The target was a DUF3303 domain-containing protein. The site addressed by the antibody Fv lay mostly on its strands and extended onto adjoining loops and helices.

Target sequence: MTNRIKFIWDFHGPNGKPTAEHHIKHLGEFVEAKNLQNTILGVEQITPNHHIAFLVVDKELMDSLRAILKPNRGQYYEEE

Starting Fv: VH: QITLKESGPTLVKPTQTLTLTCTFSGFSLSTADVGVSWIRQPPGKALEWLASIDDIDWKDYNPSLKSRLTVTKDTSKNQVVLTMTNMDPVDTATYYCARIYITIFDYWGQGTLVTVSS VL: DIQMTQSPSSLSTSVGDRVTITCRASQDINGALAWYQQKPGKAPKLLIYDADSLQSGVASRFSGSGSGTDFTFTISSLQPEDVATYFCQQYDDEPYTFGQGTKLEIK

Binder residues are marked VH or VL, unmarked residues belong to the target, and numbering is sequential along each chain. Each variant was made from, and compared with, the best design so far, called the template. All structures and changes in binding were computed, and none was checked by experiment.

VH W58D, in CDR-H2, was expected to hurt. The tryptophan had rested against F7, R66, P71, R73 and G74, whereas the variant could not be placed reliably on the target. Despite the two nearby arginines, a small carboxylate was apparently no substitute for the broad indole ring.

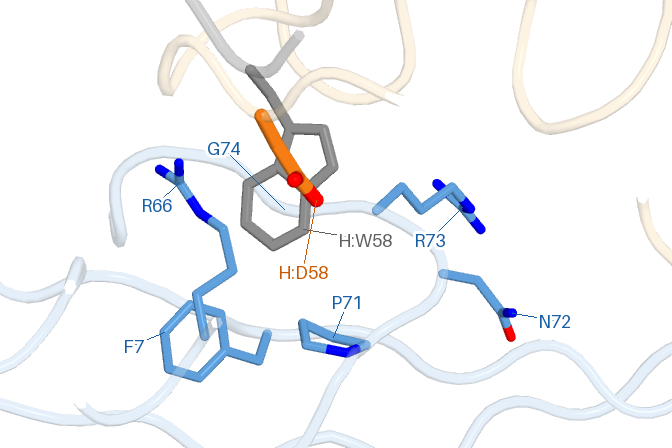
VH W58D near F7, R66, P71 and R73, with the old side chain gray, the new one orange and target residues blue. Here and below, any dashes link polar atoms that lie close in one sampled model; the description keeps to bonds found in a majority of the models.

VH I56M, also in CDR-H2, outperformed the starting design by a wide margin in silico and became the template. Methionine met the same strand residues as isoleucine, I5, G74, Q75 and Y76, while VL D50 gained packing against H12. The longer, unbranched side chain may have fitted this surface more closely.

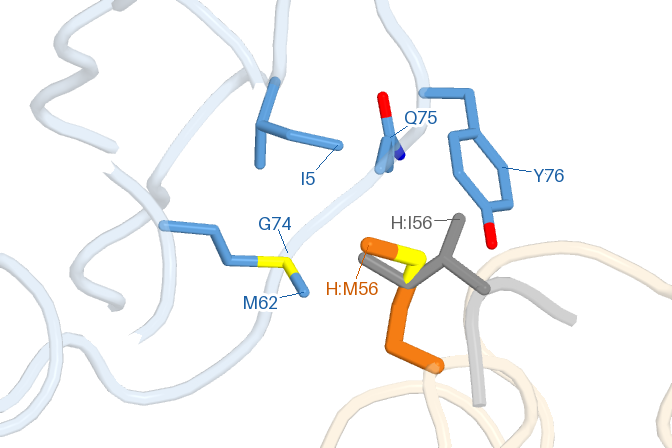
VH I56M beside I5, G74, Q75 and Y76.

VH W58Y underperformed badly in silico. In the template, tryptophan spanned F7, M62, R66, P71, R73 and G74. Tyrosine retained only R66, and the VH K59 backbone lost its hydrogen bond to that arginine. The smaller, more polar ring seemed unable to cover the patch.

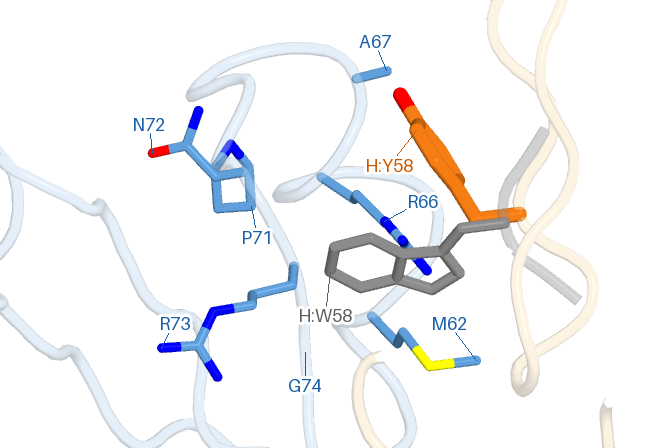
VH W58Y with M62, R66, P71 and R73.

The pair VH W58F/VL N30S was expected to hurt greatly. Phenylalanine kept most of the tryptophan's partners but lost P71. In CDR-L1, serine preserved the asparagine's contacts with H12 and N15 and added a hydrogen bond to the N15 backbone. Reduced ring area was a plausible cause, although the swaps were not separated.

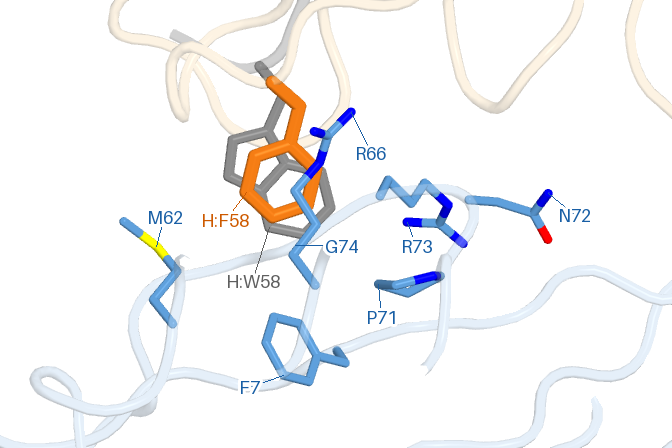
VH W58F among F7, M62, R66, P71 and R73.

With VL G31L, in CDR-L1, the design strongly underperformed in silico. Glycine had formed a main-chain hydrogen bond with the H12 backbone. Leucine instead lay against G13, P14 and N49, while VL D50 lost its packing on H12 and VL D52 its hydrogen bond to N49. The added bulk probably kept the loops from approaching closely.

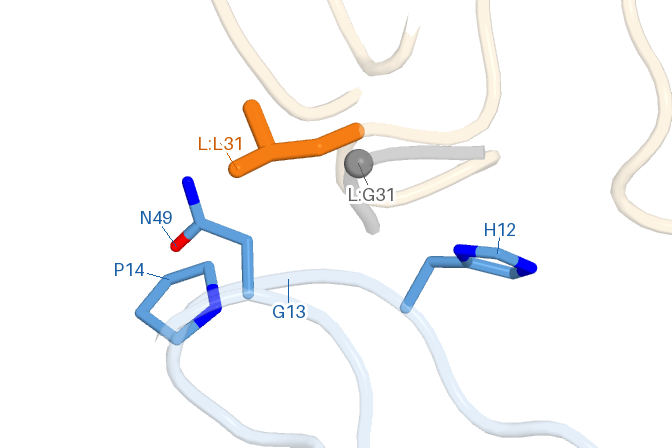
VL G31L next to H12, G13, P14 and N49.

VH A32P/I102L was expected to help, and both swaps entered the template. In CDR-H1, proline grazed Q75, where alanine had made no persistent contact. In CDR-H3, isoleucine's packing against R73 gave way to leucine's against H50. Either a stiffer loop or the relocated contact could have contributed, as neither swap was tested alone.

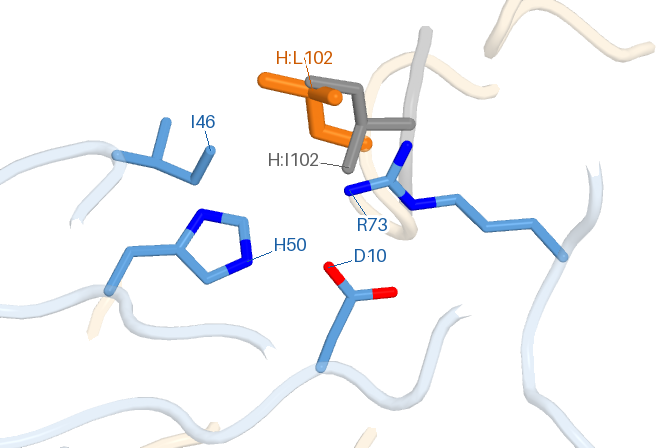
VH I102L with D10, I46, H50 and R73.

VH M56I/K59I underperformed the new template heavily in silico. Isoleucine at VH 56 held G74, Q75 and Y76 but no longer reached I5. The backbone hydrogen bond from VH 59 to R66 survived, so the contacts revealed no cost of removing the lysine.

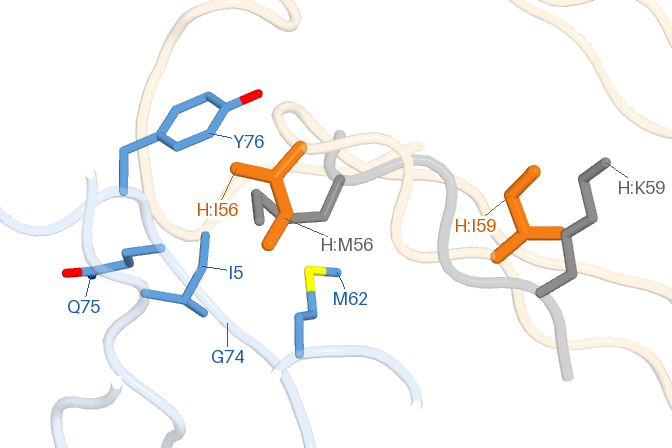
VH M56I/K59I, shown with I5, G74, Q75 and Y76.

On its own, VH M56I was expected to hurt. The I5 contact again disappeared, suggesting that methionine's reach toward this hydrophobic residue mattered. The penalty was smaller than for the double swap, which implied that VH K59I had added a cost there.

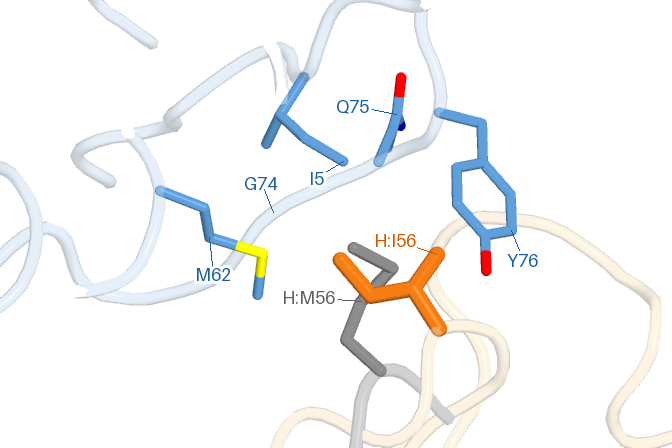
VH M56I near I5, M62, Q75 and Y76.

VL D92E, in CDR-L3, made no appreciable difference in silico and was not kept. Neither acid engaged the target consistently, so the extra methylene presumably had nothing to act on.

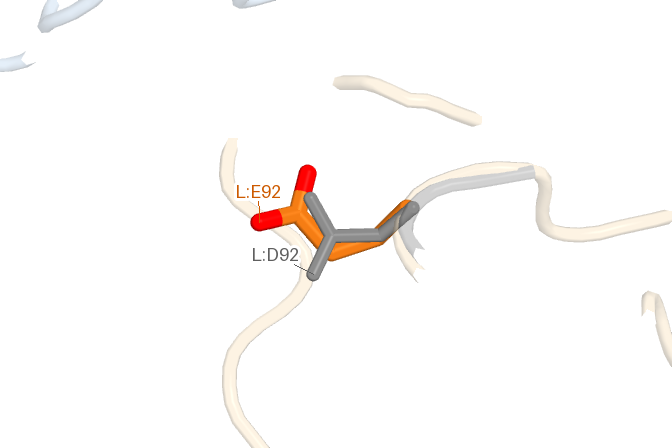
VL D92E, with no target residue near enough to be drawn.

For VL D50Y, in CDR-L2, the prediction was that it would hurt severely. Aspartate had both packed against H12 and hydrogen-bonded to it, but tyrosine only packed. VH T103 also lost its contacts with D10 and H12, and VH K59 its bond to R66. New packing of VH D33 on Q75 and VH L102 on R73 did not compensate, and the large ring may have shifted the whole interface.

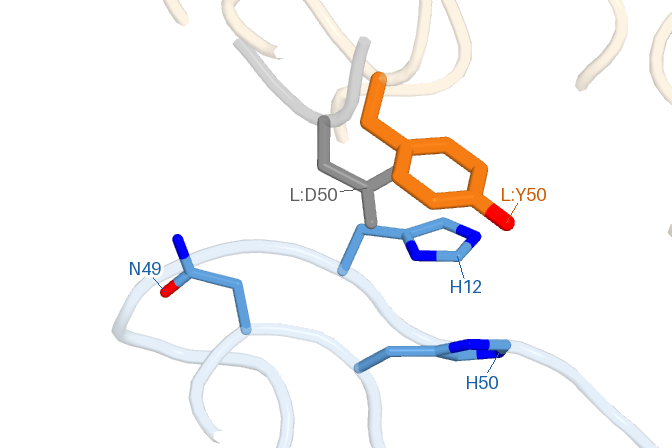
VL D50Y beside H12, N49 and H50.

VL D50E underperformed in silico. Glutamate kept both interactions with H12 and reached N49, while VL N30 gained contacts with the H12 backbone and N15. These contacts did not explain the loss, though the shorter acid may have suited the spacing better.

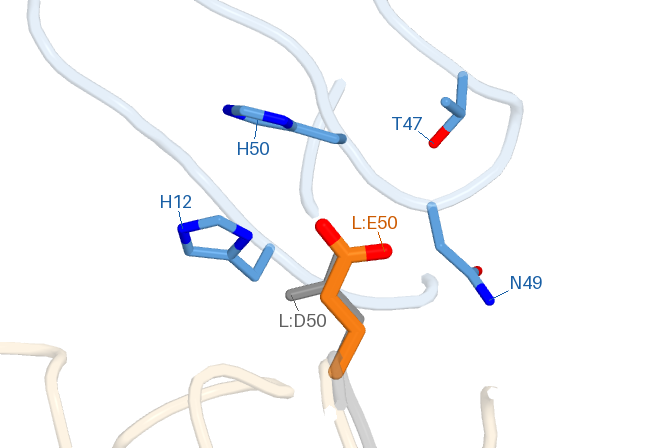
VL D50E with H12, T47, N49 and H50.

VL D52T, further along CDR-L2, was expected neither to help nor to hurt, and the template stood. Threonine preserved the hydrogen bond to N49, suggesting that a charge was unnecessary here. Added contacts from VH D33 to R73 and from VL N30 to H12 and N15 brought no net benefit.

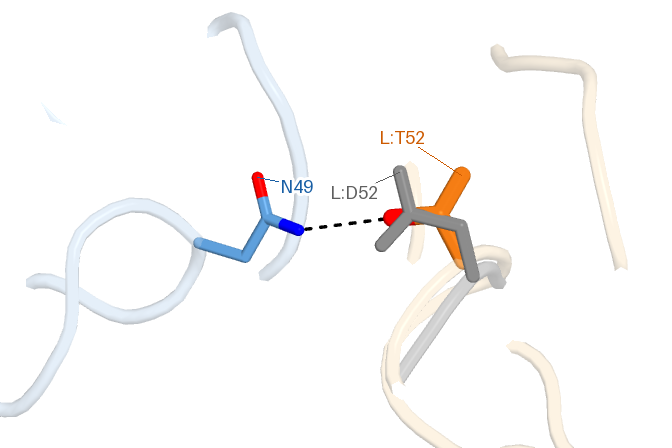
VL D52T and target N49.

The adjacent swap VL S53T performed on a par with the template in silico and was not adopted. Serine and threonine both only brushed N49, consistent with a peripheral position that had room for a methyl group.

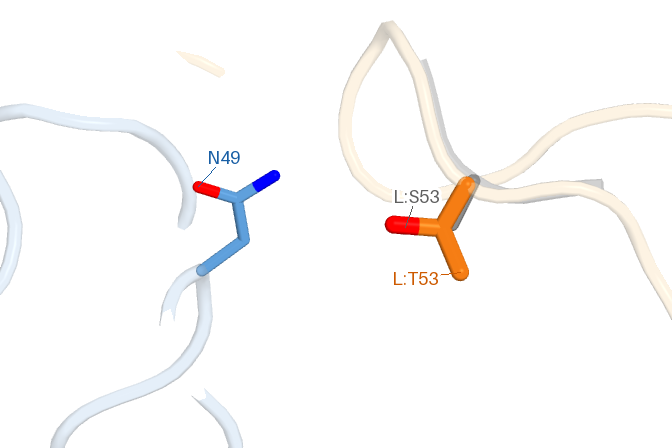
VL S53T alongside N49.

Together, VH M56W/VL A32T were expected to hurt substantially. Tryptophan kept methionine's partners, added M62 and hydrogen-bonded to the G74 backbone. In CDR-L1, threonine lay against H12 as alanine had. VH D33 also gained packing on R73, and VL S53 a hydrogen bond to N49. The contacts thus left the result unexplained, although crowding at either position was possible.

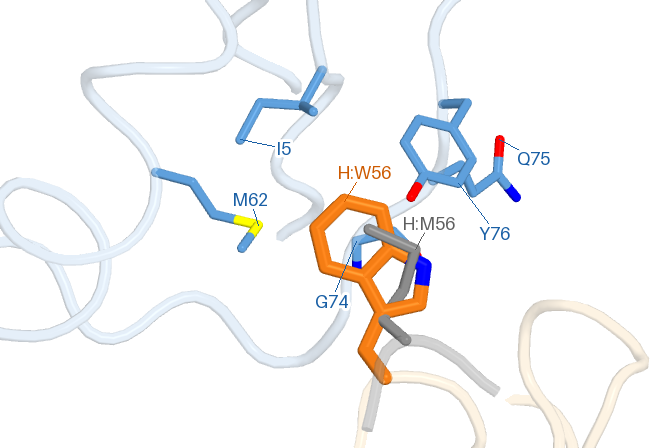
VH M56W among I5, M62, G74, Q75 and Y76.

In silico, VL N30Y/G31H markedly underperformed. Asparagine had skimmed H12, N15 and T19, and tyrosine skimmed only H12. Histidine traded glycine's backbone hydrogen bond for packing against H12, G13 and P14, and framework residue VL S67 lost contact with P14. The resemblance to VL G31L pointed to the missing glycine, without excluding an effect of the tyrosine.

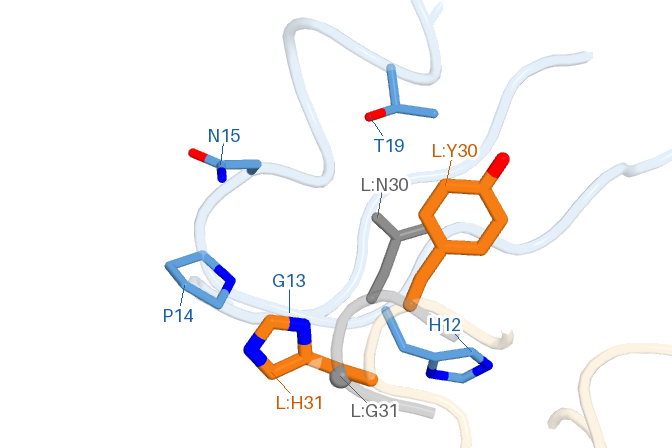
VL N30Y/G31H near H12, G13, P14, N15 and T19.

VH W58R/VL D50S was expected to hurt a great deal. No dependable binding geometry emerged, so new contacts could not be assigned. Arginine would bring positive charge to the tryptophan's place beside R66 and R73, and serine would remove the carboxylate that engaged H12. Either could have been responsible.

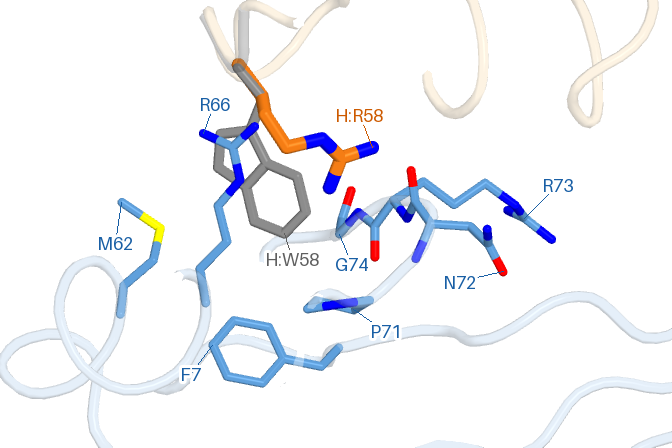
VH W58R, overlaid on the template's pose, with F7, M62, R66 and R73.

The variant VH W58L/VL Y91H underperformed sharply in silico. Its placement on the target was likewise uncertain. Leucine offered less surface than the indole that had stretched from F7 to R73, and histidine replaced a CDR-L3 ring that had leaned on H12, but their separate effects were unknown.

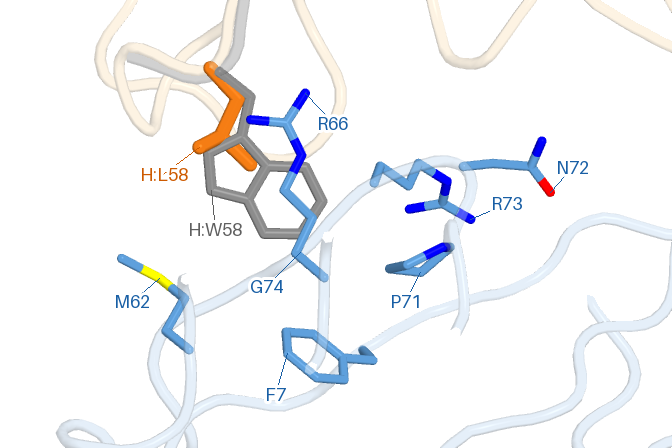
VH W58L, overlaid on the template's pose, with F7, R66, P71 and R73.

The best design overall carried VH A32P/I56M/I102L. It far outperformed the starting Fv in silico, and its interface was modelled with confidence.

Final Fv: VH: QITLKESGPTLVKPTQTLTLTCTFSGFSLSTPDVGVSWIRQPPGKALEWLASIDDMDWKDYNPSLKSRLTVTKDTSKNQVVLTMTNMDPVDTATYYCARIYLTIFDYWGQGTLVTVSS VL: DIQMTQSPSSLSTSVGDRVTITCRASQDINGALAWYQQKPGKAPKLLIYDADSLQSGVASRFSGSGSGTDFTFTISSLQPEDVATYFCQQYDDEPYTFGQGTKLEIK

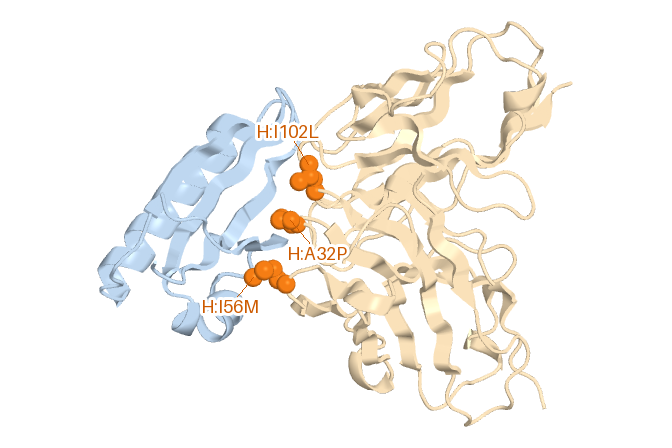
The final complex, with the target pale blue, the binder pale orange and the side chains changed from the start as orange spheres.

Against this target, the predictions favored a hydrophobic anchor in CDR-H2: tryptophan at VH 58, covering F7, M62, P71 and the flanking arginines, and flexible methionine at VH 56, reaching I5. Acidic VH D33 and VH D60 formed salt bridges with R73 and R66, respectively, although neither was varied. Proline at VH 32 and leucine at VH 102 were favored as a pair, and lysine appeared preferable to isoleucine at VH 59.

Around H12, the predictions favored a close fit, with glycine at VL 31 for backbone pairing and aspartate at VL 50, supported by VL A32, VL Y91 and VH T103. Modest swaps at VL 52, VL 53 and VL 92 were tolerated without gain. The models argued against replacing VH W58 or enlarging VL G31 or VL D50, even when the larger side chain made additional contacts.